# Fitting a minibinder to a Hymenobacter antitoxin

A tryptophan is the landmark of this site on a Hymenobacter antitoxin. It sits on a helix, with hydrophobic side chains and a run of acidic residues nearby. Our binder is a helical protein of 93 residues.

The target sequence: MTAIRKTPVATMVELMGGGNVIPQLVHNELDLLMVAVKGLSVQAVRTLQRRMQFSNKEISELLAISESTLARREQNKRALTRDEAEKTIQLSAVMAKGLEVFEEEDDFRHWLETDNVALGGIRPKDLLTSAIGRDQVRDLLGRIQYGIYS

The starting binder: VSFAEIEALARRISNPSVRRALRYLVRKVRRELAALSRAGSSRGARRAVAERLRRLLRRFFASYKPDGEDPDAEVVRRIFRLLFQRVDDFERQ

Folding the sequences together gives this model.
């Protein structure tokens, strides 16, 4: 039985709410950066928050924005700032890679929350607040994907 | 060794996040193997689930591979060994 696999970018768009939230045509990550410039909806954050099961406090910390400010932007139907949109896009890339490696969302979510020896004993989730940390988590996921044991 | 005994080992892990992860893995393996046993599964279905569970276990083990003086190290290694054994035993029946 043949499974259809989405591209990493198509998975990122889906994780952020699909065409209902990102109506622009997206073929690559550069197209997503242009979406951030034009204005990414708060709904992209909320969809990703639901899929990753982040609390309001956690998503607030990841975006470096207070819970009340994020809620106000949502209520007033204002787009994310460029910086917030880029963080949201980078988080979606981590999630897309995690789903590729772990195949199920629950498995990846548990992995994100477990102290990790390769990271010096901290949780991968705790690195997601910075661009360097997100890159490190993506790199670790790549190493896990291609590792062969016993 | 029963899943109840493996669960008891997992509860003894001192690091809370590691304990949660290992308890999750024990429950997941137990649940997936029980579902196939109840269904009277074909050899192909058992092989597919066993391969999936081995990949999952390997990927978690890659993340937690204690070799040093970590107080949980031997318990964690034993739990992984026992889970791999349960998956292998299931595929052989």
């Amino acid at each position: 039985m043949t499974a259809i696999r989405k591209t990493p970018v198509a998975t990122m768009v889906e994780l952020m709410g699909g065409g209902n939230v990102i109506p622009q045509l997206v073929h690559n990550e550069l197209d997503l950066l242009m979406v951030a410039v034009k204005g990414l909806s708060v709904q992209a954050v909320r969809t990703l928050q639901r899929r990753m099961q982040f609390s309001n406090k956690e998503i607030s910390e990841l975006l470096a924005i207070s819970e009340s400010t994020l809620a106000r932007r949502e209520q007033n139907k204002r787009a994310l700032t460029r910086d917030e949109a880029e963080k949201t896009i980078q988080l979606s890339a981590v999630m897309a890679k995690g789903l590729e490696v772990f195949e199920e969302e629950d498995d990846f979510r548990h992995w994100l929350e477990t102290d990790n020896v390769a990271l010096g004993g901290i949780r991968p989730k705790d690195l997601l607040t910075s661009a360097i940390g997100r890159d490190q988590v993506r790199d670790l996921l790549g190493r896990i994907q291609y590792g062969i044991y016993s | 060794v029963s899943f109840a005994e493996i669960e008891a080992l997992a509860r003894r892990i001192s690091n809370p996040s590691v304990r949660r992860a290992l308890r999750y893995l024990v429950r997941k393996v137990r649940r997936e193997l029980a579902a196939l046993s109840r269904a009277g599964s074909s050899r192909g279905a058992r092989r597919a689930v066993a391969e999936r569970l081995r990949r999952l276990l390997r990927r978690f083990f890659a993340s937690y591979k204690p070799d040093g003086e970590d107080p949980d190290a031997e318990v964690v290694r034993r739990i992984f060994r026992l889970l791999f054994q349960r998956v292998d035993d299931f595929e052989r029946q």

Every structure and outcome here comes from calculation rather than experiment. Each candidate is made from, and compared with, the working design, meaning the best one so far.

## 1. Lysine 65 to leucine

The binder's Lys65 lies in a loop and only grazes the target's Val117 and Tyr149. What happens if we change lysine 65 to leucine, trading a charge for a hydrophobic side chain?

Computed binding holds about level, and the working design stays as it is. Leu65 brushes Val117 alone. Neither side chain engages the target much, which probably explains the indifference.

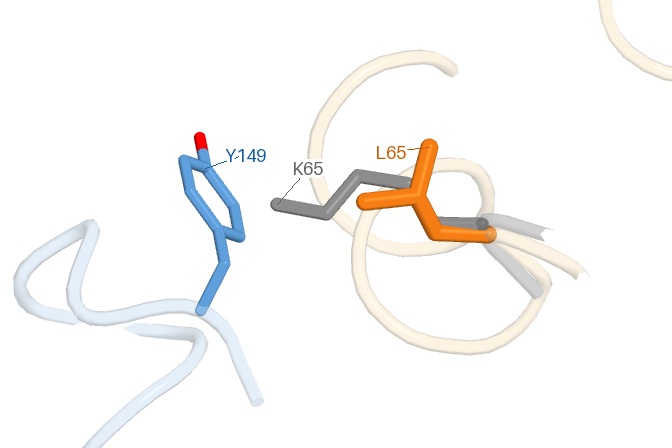
Lysine 65 to leucine near the target's Tyr149, with the old side chain in gray, the new one in orange and target residues in blue. Each close-up shows one of several predicted models, with close polar atoms joined by dashes; the text counts only contacts that most of the models share.

## 2. Alanine 21 to valine

Ala21, on the binder's second helix, rests against the target's Thr114. How does the interface respond when we change alanine 21 to valine, adding two methyl groups?

The modelled interface deteriorates, and Ala21 stays. The candidate has no dependable placement on the target, so we cannot read new contacts. Valine may be too wide for the gap, and its branched side chain also suits a helix less well.

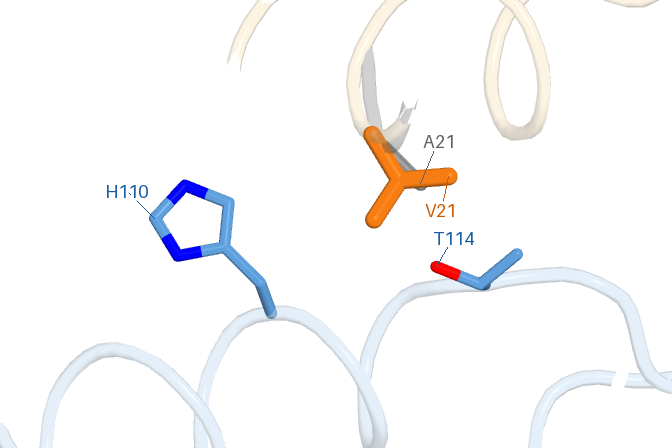
Alanine 21 to valine, beside the target's His110 and Thr114.

## 3. Tyrosine 24 to arginine, leucine 56 to phenylalanine

On the binder's second helix, Tyr24 lies against the target's Asp106, Asp107 and His110, hydrogen bonding to both the side chain and backbone of Asp107. Leu56, on the binder's third helix, also touches Asp107. What follows from changing tyrosine 24 to arginine and leucine 56 to phenylalanine?

Computed binding goes down sharply, and both changes are dropped. No convincing complex emerges. Arginine complements the aspartates in charge, but may be a poor substitute for a flat ring, while phenylalanine may crowd the same spot. We cannot divide the blame.

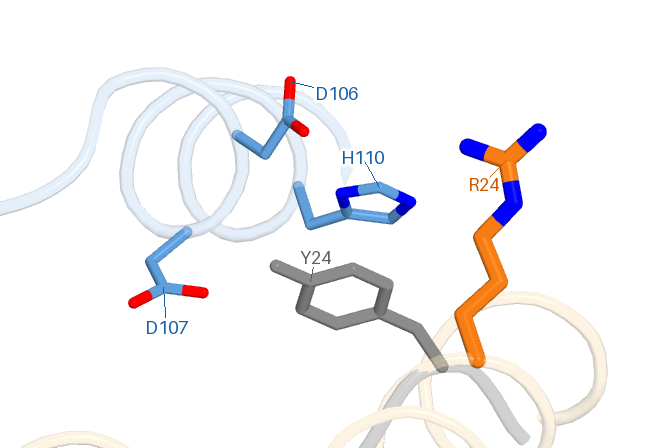
Tyrosine 24 to arginine, with the candidate laid onto the earlier pose beside the target's Asp106, Asp107 and His110.

## 4. Tyrosine 24 to phenylalanine

The binder's Tyr24 offers the target both ring packing and hydrogen bonds to Asp107. Changing tyrosine 24 to phenylalanine removes only the hydroxyl. Which way does the prediction go?

The modelled interface deteriorates, so we keep tyrosine. Phe24 still lies against Asp106, Asp107 and His110, but the hydrogen bonds are gone. This clean comparison suggests that the hydroxyl contributes by giving the aspartate a polar partner.

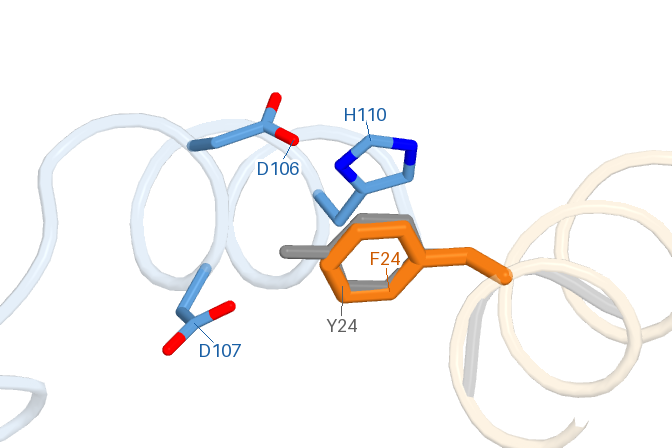
Tyrosine 24 to phenylalanine, with the target's Asp106, Asp107 and His110.

## 5. Asparagine 15 to histidine, arginine 59 to histidine

The binder's loop residue Asn15 hydrogen bonds to the target's Asp115. Arg59, on the binder's third helix, lies across the target's Val101, Phe102 and Ile144, hydrogen bonds to the Val101 backbone and forms a salt bridge with Glu103. Suppose we change asparagine 15 to histidine and arginine 59 to histidine. How does the pair fare?

The modelled interface deteriorates badly, and neither change is kept. The binder's position becomes uncertain. Histidine might misalign the hydrogen bond at 15, or fit the hydrophobic patch poorly at 59; either could be responsible.

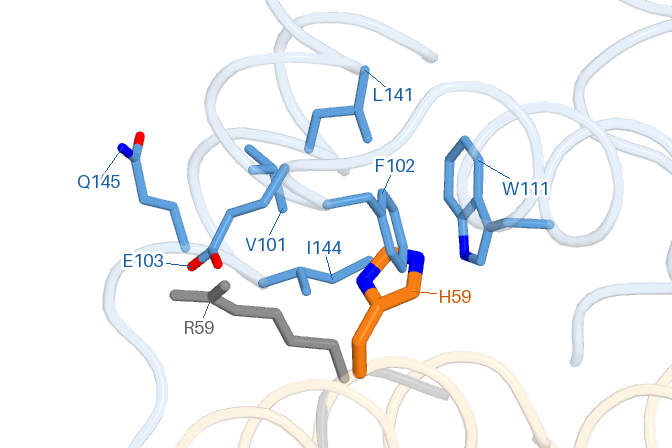
Arginine 59 to histidine, superimposed on the earlier pose near the target's Val101, Phe102, Glu103 and Ile144.

## 6. Arginine 52 to valine, arginine 59 to tyrosine

On the binder's third helix, Arg52 pairs with the target's Glu104, while Arg59 covers Val101, Phe102 and Ile144 and reaches Glu103. What should we expect from arginine 52 to valine together with arginine 59 to tyrosine?

Down goes computed binding, by a wide margin, and both arginines remain. There is no trustworthy arrangement to inspect. Losing two positive charges beside an acidic loop could matter, as could the stiff ring at 59, but this candidate separates neither effect.

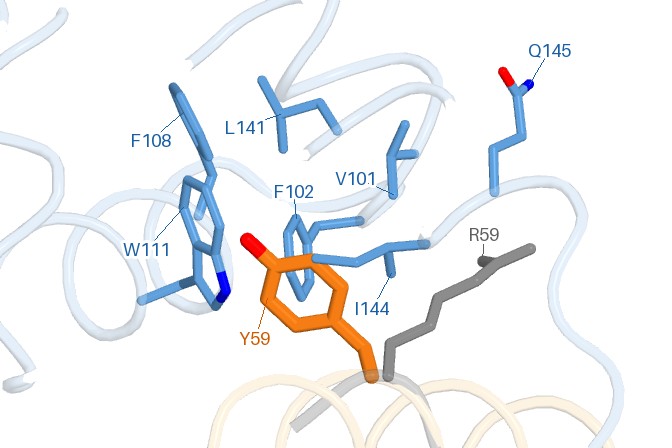
Arginine 59 to tyrosine, overlaid on the earlier pose among the target's Val101, Phe102, Trp111 and Ile144.

## 7. Arginine 52 to asparagine, arginine 58 to asparagine

The binder's Arg52 has its salt bridge to the target's Glu104, whereas Arg58, on the same helix, only skims Tyr149. What comes of changing arginine 52 to asparagine and arginine 58 to asparagine?

Computed binding goes down steeply, leaving the working design unchanged. The candidate finds no reliable way to sit on the target. Both candidates that neutralize position 52 fare badly, which hints that its charge matters, though each carries a second change. Asparagine is also a weak helix former.

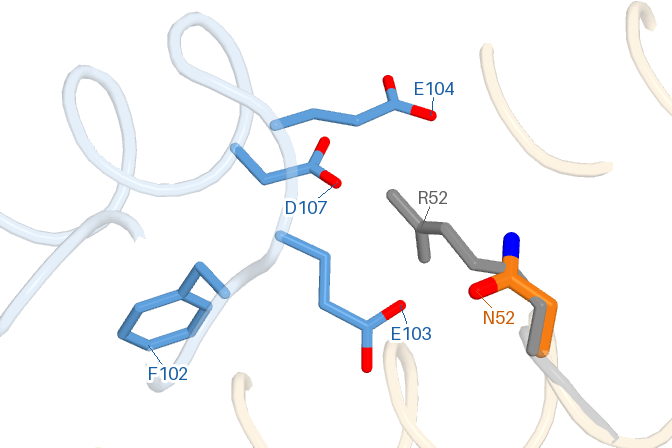
Arginine 52 to asparagine, placed on the earlier pose near the target's Glu103, Glu104 and Asp107.

## 8. Phenylalanine 60 to asparagine

Phe60, on the binder's third helix, nestles against the target's Phe102, Asp107, His110 and the landmark Trp111. These neighbors mix aromatic and polar character. How does phenylalanine 60 to asparagine suit them?

The modelled interface deteriorates severely, so Phe60 stays. No well-defined complex is predicted. Since this is a lone change, we can reasonably infer that a small polar amide cannot replace the broad ring among the target's aromatic side chains.

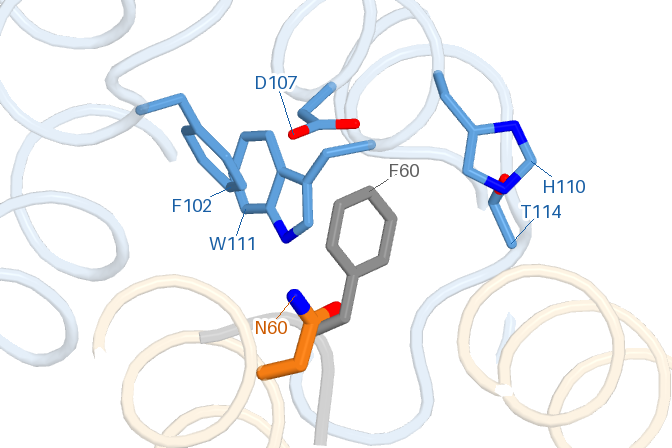
Phenylalanine 60 to asparagine, with the target's Phe102, Asp107, His110 and Trp111.

## 9. Serine 37 to arginine

Ser37, on the binder's second helix, makes no lasting contact with the target. What does serine 37 to arginine do, adding a positive charge opposite an acidic site?

Computed binding goes down a long way, and the change is discarded. The binder can no longer be placed with confidence. The contacts offer no explanation.

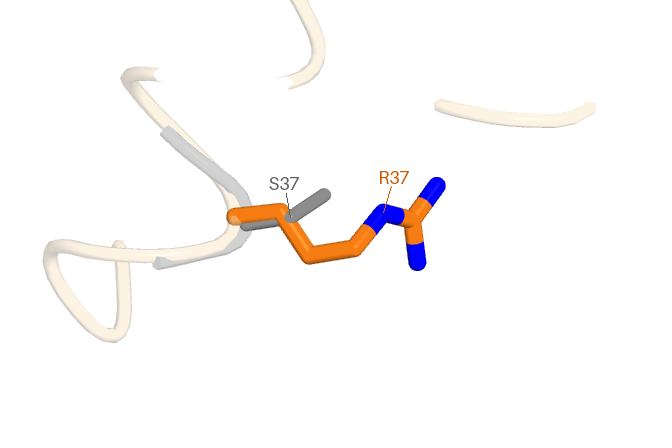
Serine 37 to arginine, laid onto the earlier pose, with no target residue near enough to draw.

## 10. Arginine 59 to leucine

The binder's Arg59 touches the target's Val101, Phe102 and Ile144, with a hydrogen bond to the Val101 backbone and a salt bridge to Glu103. Where does arginine 59 to leucine, on its own, take us?

The modelled interface improves, and this candidate becomes the working design. Leu59 loses the polar interactions but keeps the hydrophobic ones. The binder's Arg55 takes over hydrogen bonding to the Val101 backbone, and its Leu56 now meets Phe102. A compact aliphatic side chain seems to suit this patch. Histidine and tyrosine may fit less well, but we have seen them only alongside other changes.

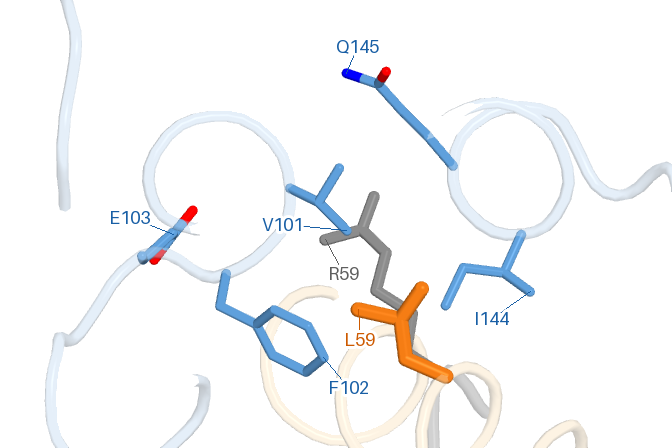
Arginine 59 to leucine, beside the target's Val101, Phe102, Glu103 and Ile144.

## 11. Serine 17 to tyrosine, arginine 52 to lysine

In the new working design, Ser17 on the second helix touches the target's Thr114 and hydrogen bonds to the Asp115 backbone. The binder's Arg52 now lies against Glu103 and forms a salt bridge with it. What is the effect of serine 17 to tyrosine with arginine 52 to lysine?

Computed binding goes down, and we keep neither. Tyr17 leans on the target's Arg123 in place of Thr114 and Asp115, while Lys52 pairs with Glu104. Because a salt bridge survives, the lost hydrogen bond at 17 is a plausible cause, though lysine may contribute.

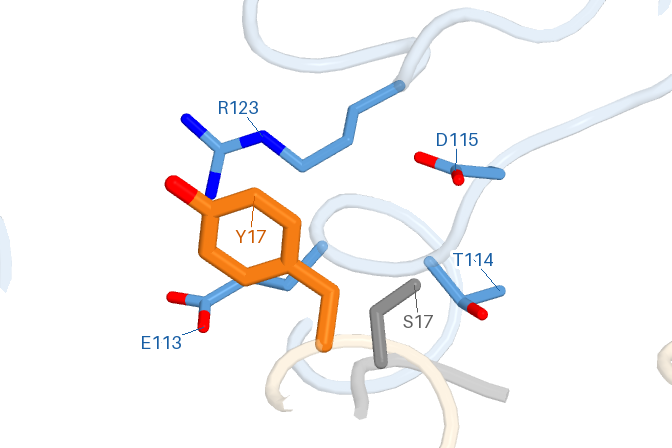
Serine 17 to tyrosine, with the target's Thr114, Asp115 and Arg123.

## 12. Serine 17 to threonine, tyrosine 64 to valine

The binder's Ser17 meets the target's Thr114 and the Asp115 backbone. Tyr64, on the binder's third helix, also rests on Thr114 and hydrogen bonds to it. How do serine 17 to threonine and tyrosine 64 to valine work out together?

Computed binding goes up, and both changes enter the working design. Thr17 fits against Thr114 and Asp115, hydrogen bonding to the aspartate's side chain as well as its backbone. Val64 only brushes Thr114, Asp115 and Val117, and the binder's Arg55 loses its hydrogen bond to Val101. Threonine may help by keeping a hydroxyl while adding a methyl, or valine may relieve crowding. The credit belongs to the pair.

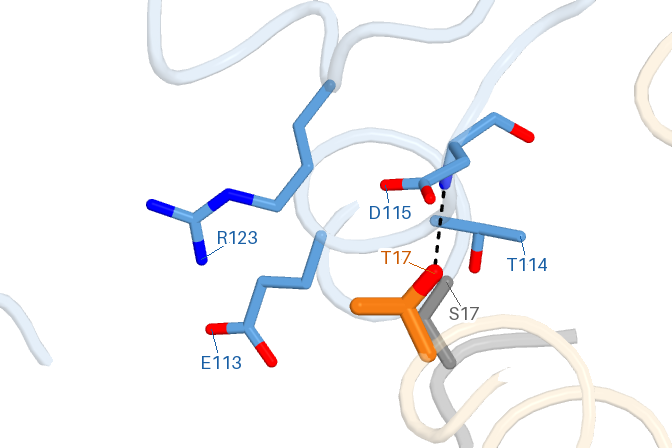
Serine 17 to threonine, with the target's Glu113, Thr114 and Asp115.

## 13. Serine 14 to arginine

The binder's Ser14 sits in a loop and has no persistent target contact. What happens with serine 14 to arginine?

Computed binding barely moves, so the working design keeps serine. Arg14 finds no regular partner either, and its charge presumably stays in the solvent.

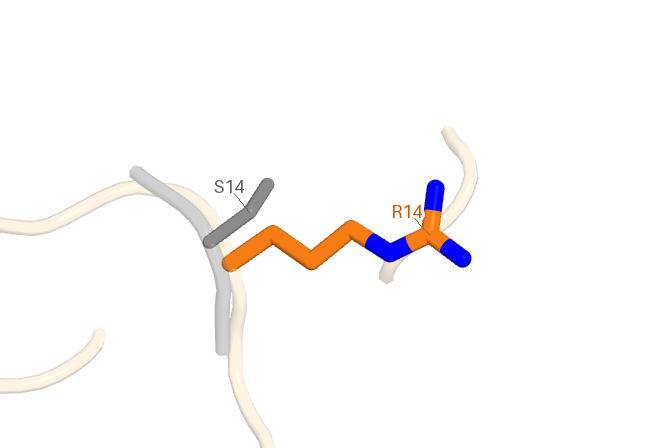
Serine 14 to arginine, with no target residue close enough to show.

## 14. Arginine 11 to glutamine

Arg11, on the binder's first helix, likewise has no stable contact with the target. What do we get by removing its charge, changing arginine 11 to glutamine?

The modelled interface is essentially unchanged, and Arg11 remains. Gln11 also stays clear of the target, so either polar side chain appears acceptable here.

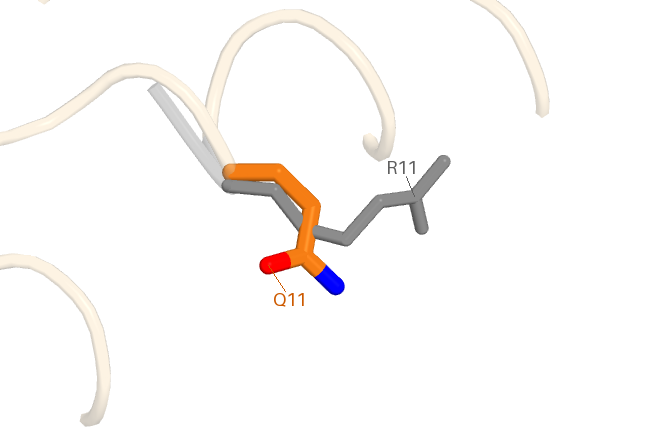
Arginine 11 to glutamine, with no target residue within drawing range.

## 15. Leucine 36 to tyrosine, lysine 65 to leucine

Leu36, on the binder's second helix, makes no sustained target contact, and the binder's Lys65 just grazes the target's Val117. What results from leucine 36 to tyrosine combined with lysine 65 to leucine?

The modelled interface deteriorates greatly, and both changes are set aside. Tyr36 remains away from the target, Leu65 now lies against the target's Arg143 and Ile144, and the binder's Ser63 loses its hydrogen bond to Asn116. This suggests a shifted binder. Leu65 alone is neutral in the starting design, which casts suspicion on Tyr36, but the background has since changed, so the cause stays open.

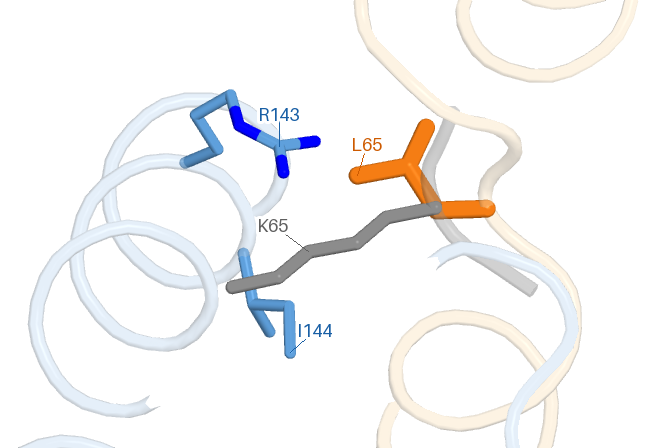
Lysine 65 to leucine, with the old binder laid onto the new pose near the target's Arg143 and Ile144.

## What the predictions favor

The best design is candidate 12, carrying arginine 59 to leucine, serine 17 to threonine and tyrosine 64 to valine. Its interface is confidently modelled, and its computed binding is far better than the starting binder's.

Its sequence: VSFAEIEALARRISNPTVRRALRYLVRKVRRELAALSRAGSSRGARRAVAERLRRLLRLFFASVKPDGEDPDAEVVRRIFRLLFQRVDDFERQ

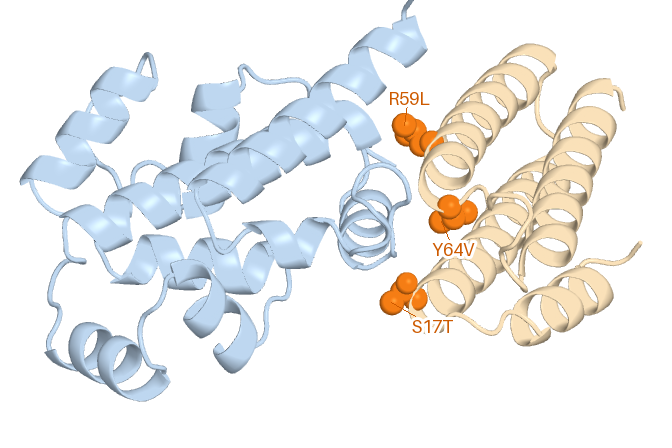
The final complex, with the target in pale blue, the binder in pale orange and the side chains that differ from the start as orange spheres.

At the center, the predictions favor an aromatic ring at binder position 60, against the target's His110 and Trp111, and leucine at 59, on Val101, Phe102, Ile144 and Ile148. Leu56 adjoins them, touching Phe102 and Asp107. Position 24 is best served by tyrosine, whose ring packs while its hydroxyl bonds to Asp107.

Along the target's loop from Thr114 to Val117, the favored side chains are small and mostly polar. The binder's Asn15 and Thr17 hydrogen bond to Asp115, Ala21 rests on Thr114, and Ser63 bonds to Asn116, the Val117 backbone and nearby Trp111. Valine at 64 is supported only together with Thr17.

Positive charges meet the acidic rim: the binder's Lys28 and Arg52 pair with Glu104, Arg55 with Glu103, and Arg20 with Glu113, though none is tested alone.

The predictions argue against a small polar residue at 60, losing the hydroxyl at 24, added bulk at 21 and, less certainly, a large ring at 17 or a neutral residue at 52. They also discourage adding positive charge without a partner in reach, which brings no predicted gain at 14 and a large predicted loss at 37.